User: The target is Doc, the death on curing toxin from Alphaproteobacteria: MNKYSYRIRPQADADLDNHAQVIAGDNLEVALRLYDRAQETYEMLCEMPHMGVLHNSPKPELVAVRYLPIKDFLRYLVFYRITDRTIDIIRVLHSRMDRDGWL

The starting minibinder is: MKDTLQHLLEVLVVGFPDDKDLVDFGKEMLKELRKVKTEEDLDKFRGILIDKAKEMLKKDNPQAQELMRDIIAYASQ

This is the structural model for those sequences.
């Protein structure tokens, strides 16, 4: 039994939906795969919580935020924080988005 | 397991470009992972990965130590 669990903030779910909708315009199967790969990435973080890159920001509210790419979708970054053995999934942003503006 | 190990090693290489210890570790282990074809190969790879991660724990690199502890715990399952 791994000792971490994850929770997904409503905005992160909305982010993923929005990205999937954009992808579905070209390929519905790929859009559905994004959800599967996101889930797999969240589960990997429960096994290896510190694998994300520390996000360097001067904003104090972003202290200890980490990010890593979704499996097989390297342009989509999961932003998360570790709190009391919970992986708090904050946002899912495309790598071209202004991270500090959207976080 | 092999797909998850591929993902984490790629994260080391692309996510920590300024940490030579992590980049070198990731590249070396990805090279070895590409040789894995069978479950027996995977078990041998896990042993190598754990041994190399333990060597990294001895370096004065707190960031790498943190990631190596996660890798050791995962690969030991």

Where does it sit?

Reply: Binder helices 1 and 4 cover a hydrophobic patch formed by target Met44, Met48, Met51, Leu68 and Pro69, with Glu47, His50, Arg66 and Lys71 around it. All structures and binding outcomes here are computed, not measured.

User: Binder Gly15 in helix 1 grazes target Val53. Binder Asp70 in helix 4 lies against target Met48 and His50, hydrogen bonding to that histidine's backbone and side chain. What does G15W/D70W do?

Reply: Computed binding drops sharply, and the variant has no reliable placement. Bulky indoles may crowd the interface, but neither swap can be blamed individually.

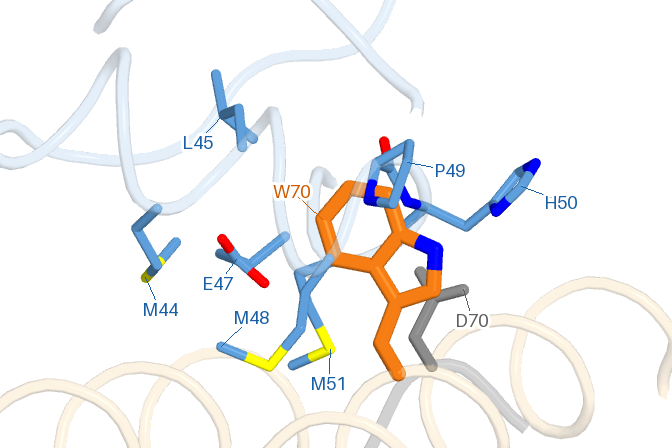
D70W overlaid on the earlier pose near target Met48, His50 and Met51, with the old side chain gray, the new orange and target residues blue. Dashes in these pictures mark polar contacts in a single prediction; the text counts only contacts that most of the models share.

User: What about D70Y/Y74M, which also replaces the helix 4 tyrosine resting on target Glu47 and Met48?

Reply: The pair is predicted to be very damaging. With no trustworthy pose, losing the aspartate's hydrogen bonds is only a possible explanation.

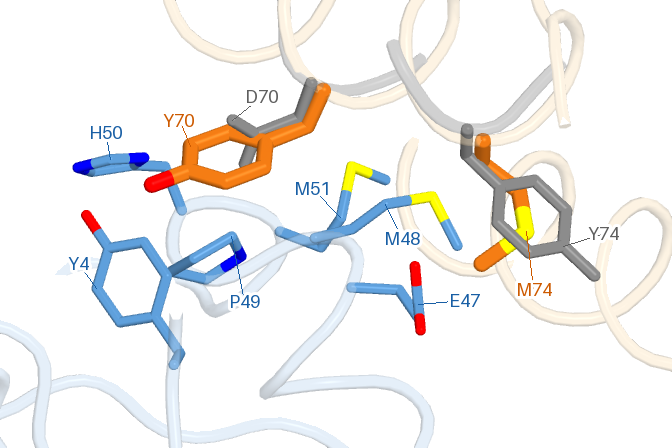
D70Y/Y74M overlaid on the earlier pose beside target Glu47, Met48 and His50.

User: Binder Phe16, in a loop, touches target Val53. How does F16Y fare?

Reply: The modelled interaction gets much stronger, making this the running best. Tyr16 keeps that contact and hydrogen bonds to the backbone of target Met51 and Gly52, so its hydroxyl may help anchor the loop.

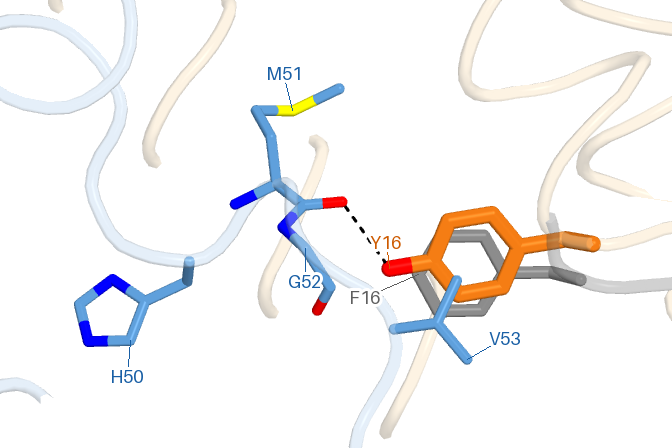
F16Y beside target Met51, Gly52 and Val53.

User: Binder Asp3 in helix 1 leans on target Lys71, while Ile72 in helix 4 has no consistent target contact. And D3S/I72L?

Reply: This is predicted to boost binding, and both swaps carry forward. Ser3 hydrogen bonds to target Lys71, while binder His7 shifts its packing from target Thr41 to Pro69. The new bond could help, as could leucine's preference for helices; their effects aren't separated.

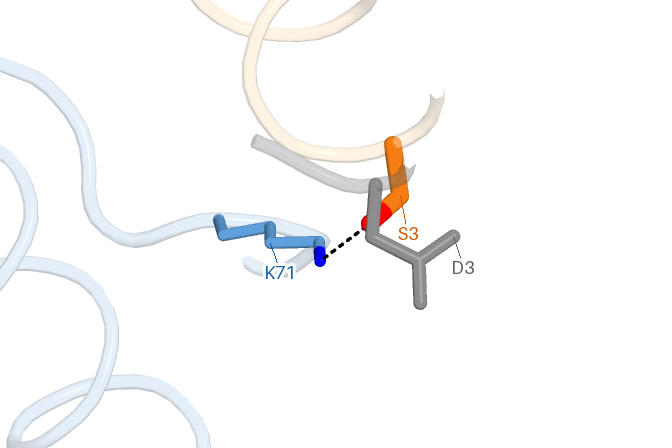
D3S beside target Lys71.

User: Binder His7 in helix 1 now touches target Met44, Pro69 and Lys71, hydrogen bonding to the proline's backbone. What happens with H7E?

Reply: Computed binding goes down. Glu7 instead touches target Leu74 and bonds to the backbone of target Asp72, whose negative charge probably repels it. Binder Thr4 also loses target Met44, and binder Tyr16 its bond to target Met51.

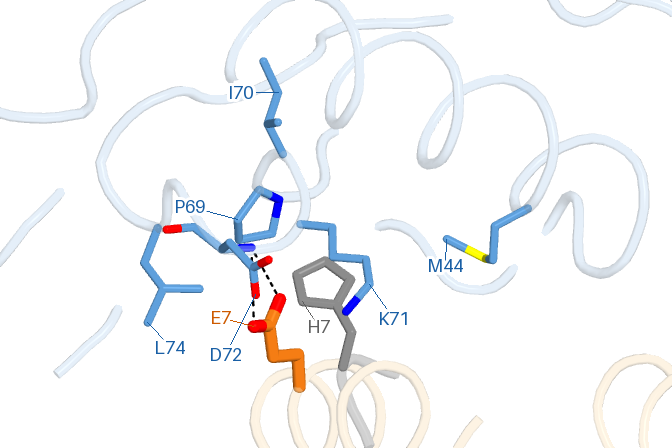
H7E near target Pro69, Lys71, Asp72 and Leu74.

User: Binder Leu8 in helix 1 nestles against target Met48, Met51 and Leu68. What does L8V do?

Reply: It is predicted to be advantageous and joins the running best. Val8 meets target Met44, Met48 and Met51, suggesting that a smaller hydrophobic group fits these methionines more comfortably. Binder His7 regains target Thr41 but stops packing against Met44 and Pro69.

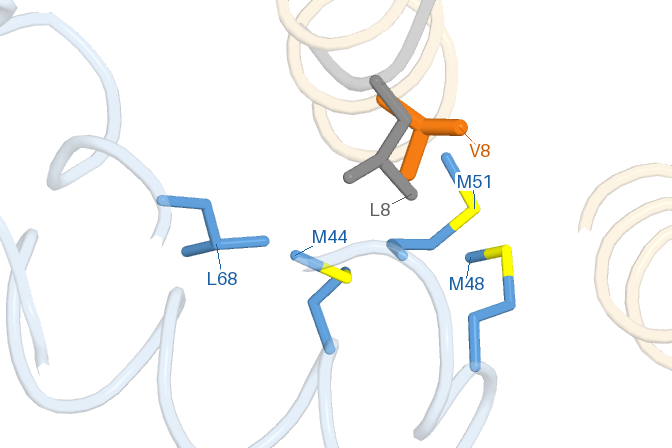
L8V among target Met44, Met48, Met51 and Leu68.

User: And D70N, at the aspartate bonded to target His50?

Reply: The modelled interaction gets weaker. Asn70 keeps the backbone bond and adds contact with target Met51, but loses the bond to the histidine's side chain. A neutral amide is probably a poorer partner for that ring than a carboxylate.

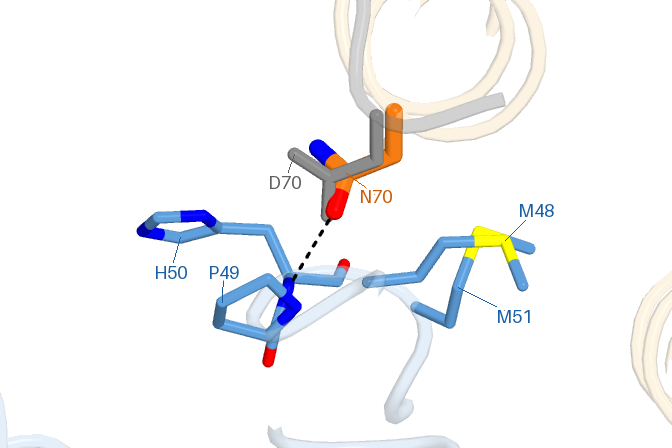
D70N beside target Met48, His50 and Met51.

User: Binder His7 contacts target Thr41, Lys71 and the Pro69 backbone, and binder Val8 sits among the methionines. How about H7D/V8L?

Reply: It is predicted to diminish binding greatly. Leu8 reaches the same methionines, but Asp7 keeps only target Lys71 and lies near target Asp72. Charge repulsion, the lost backbone bond and leucine's bulk could all contribute.

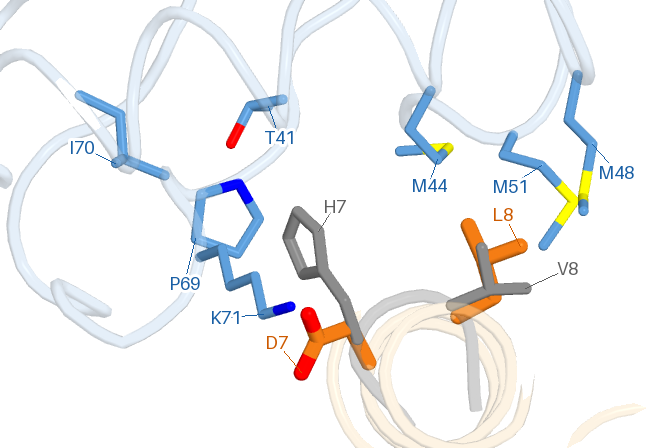
H7D/V8L near target Thr41, Met44, Met48, Met51, Pro69 and Lys71.

User: Y16R/D70N changes the residues bonded to the target's loop at His50, Met51 and Gly52. What follows?

Reply: Computed binding falls steeply, although both new residues preserve the old contacts, this time including the bond to target His50's side chain. Arg16 comes close to target Arg66, so repulsion may compound the cost of neutralizing binder Asp70.

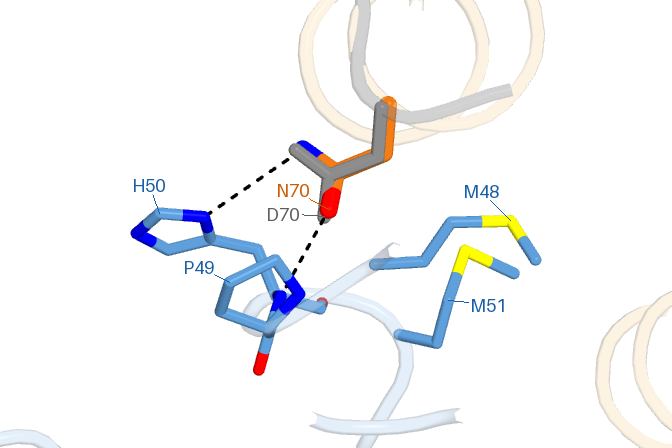
The D70N swap of this pair, with target Met48, His50 and Met51.

User: What if V8A trims the valine touching target Met44, Met48 and Met51?

Reply: That is predicted to be tolerated, with no clear change, so Val8 stays. Ala8 touches only target Met48, but binder His7 picks up target Met44 and binder Val11 picks up target Met51, perhaps compensating.

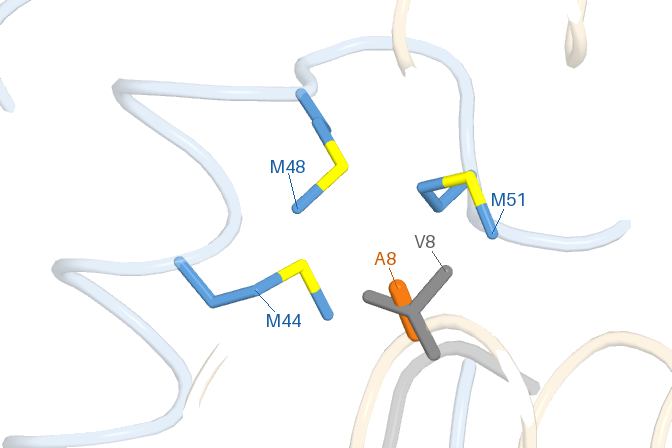
V8A among target Met44, Met48 and Met51.

User: In helix 4, binder Glu66 touches target His50 and forms a salt bridge with target Arg66, while binder Tyr74 covers target Glu47 and Met48. What about E66Q/Y74V?

Reply: The modelled interaction weakens. Both positions keep their packing partners, but the salt bridge disappears, as does binder Gln77's hydrogen bond to target Glu47. Either the lost charge or the missing ring could be responsible.

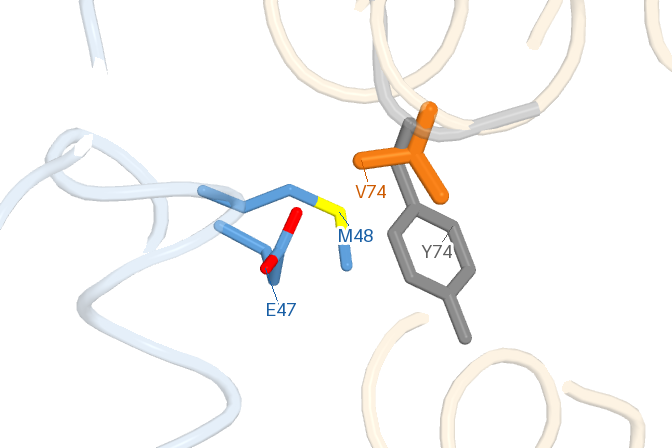
Y74V beside target Glu47 and Met48.

User: Y16F removes the hydroxyl bonded to target Met51 and Gly52. What is the result?

Reply: Computed binding is about unchanged, and Tyr16 stays. Phe16 keeps only target Val53. The contacts don't explain why the hydroxyl matters so much in the starting design and so little here.

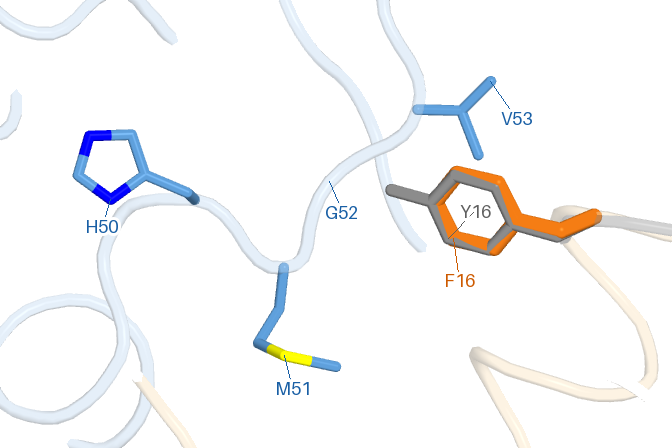
Y16F beside target Met51, Gly52 and Val53.

User: Binder Leu30 in helix 2 makes no lasting target contact. And L30M?

Reply: The modelled interaction holds steady, and the swap isn't kept. Met30 doesn't engage the target either, which likely explains it.

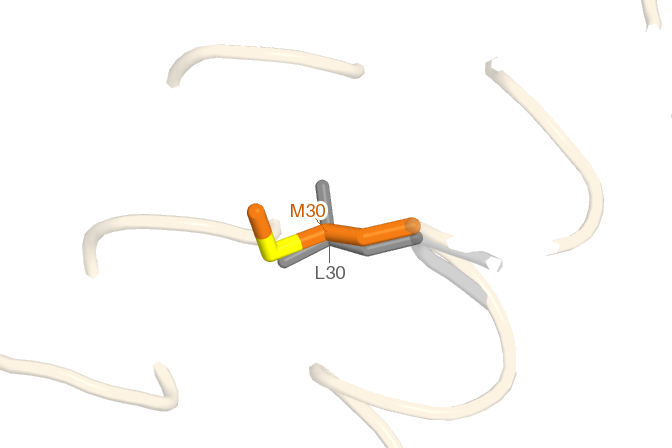
L30M, with no target residue close enough to draw.

User: Binder Ser3 hydrogen bonds to target Lys71. How does S3E fare?

Reply: It is predicted to be neutral, leaving Ser3 in place. Glu3 only brushes the lysine despite their opposite charges, suggesting the serine's bond is dispensable.

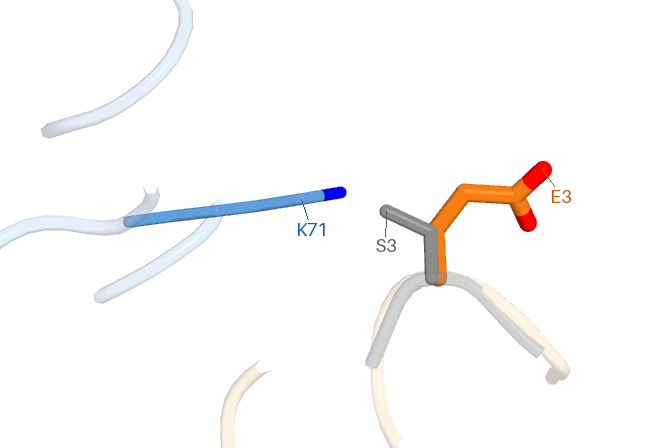
S3E beside target Lys71.

User: What about S3A/D70S, at the residues bonded to target Lys71 and His50?

Reply: Computed binding goes far down. Ala3 hardly reaches target Lys71, and Ser70 merely skims target Met48 and Met51, with no bond to His50. Binder Glu66 also loses target His50, and binder Gln77 its bond to target Glu47. Earlier variants point to position 70 as the likelier cause, though this pair doesn't isolate it.

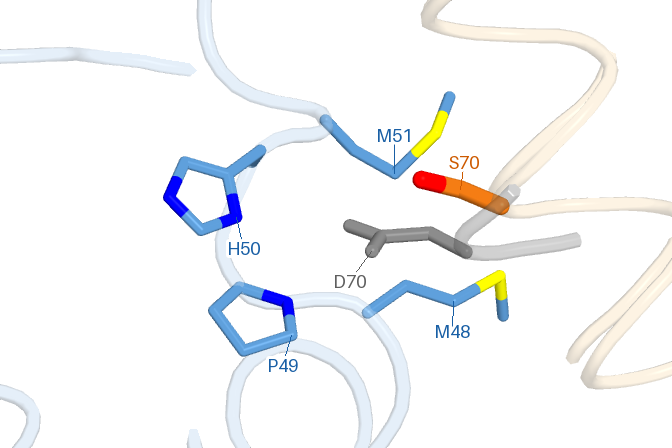
D70S near target Met48, His50 and Met51.

User: Binder Leu67 in helix 4 rests against target Met51. What does L67F do?

Reply: The swap is predicted to be severely damaging. Phe67 touches target His50 as well as Met51, and binder Tyr16 gains a bond to target Val53's backbone. These added contacts don't explain the loss, though the ring may be too bulky here.

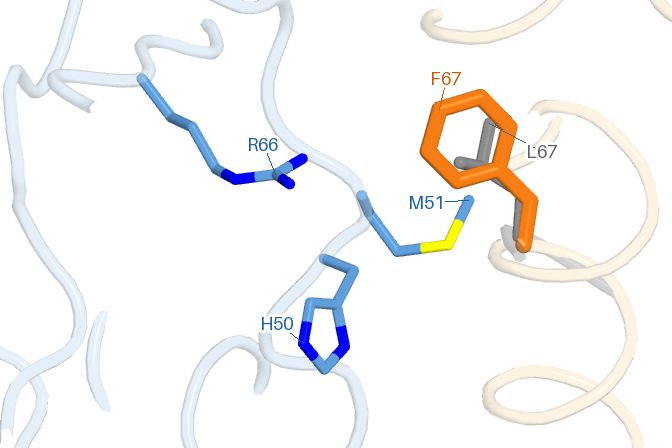
L67F near target His50, Met51 and Arg66.

User: Which design comes out best overall?

Reply: The one carrying D3S/L8V/F16Y/I72L, with a confidently modelled interface and far stronger predicted binding than the start: MKSTLQHVLEVLVVGYPDDKDLVDFGKEMLKELRKVKTEEDLDKFRGILIDKAKEMLKKDNPQAQELMRDILAYASQ

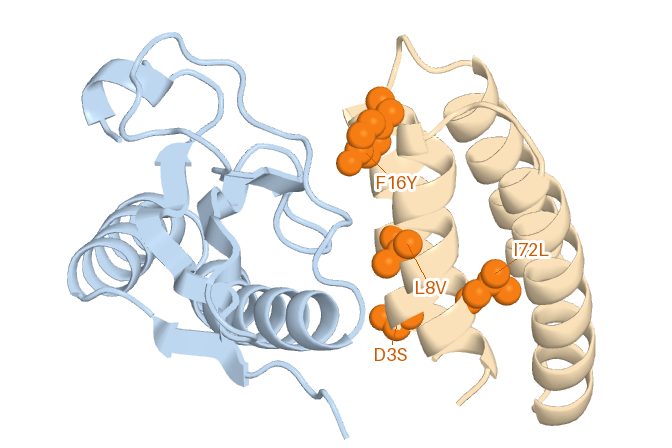
The final complex, with the target pale blue, the binder pale orange and the side chains changed by D3S/L8V/F16Y/I72L as orange spheres.

User: So what does this target want from a binder?

Reply: On binder helix 4, the predictions favor aspartate at 70 to bond with target His50, and leucine rather than phenylalanine at 67 against target Met51. Every variant replacing Asp70 lowers computed binding, though only asparagine appears alone. Binder Glu66 and Tyr74, assessed together, are worth keeping opposite target Arg66 and Glu47.

On helix 1, they favor histidine at 7, bonded to target Pro69's backbone, and a small hydrophobic residue, valine or alanine, at 8 by the methionines. Loop position 16 suits an aromatic ring against target Val53, with tyrosine's advantage depending on the surrounding sequence. Positions 3 and 30 appear more forgiving.

The predictions argue against acidic residues at 7, near target Asp72, and, less certainly, against positive charge at 16, near target Arg66, or large rings at 70.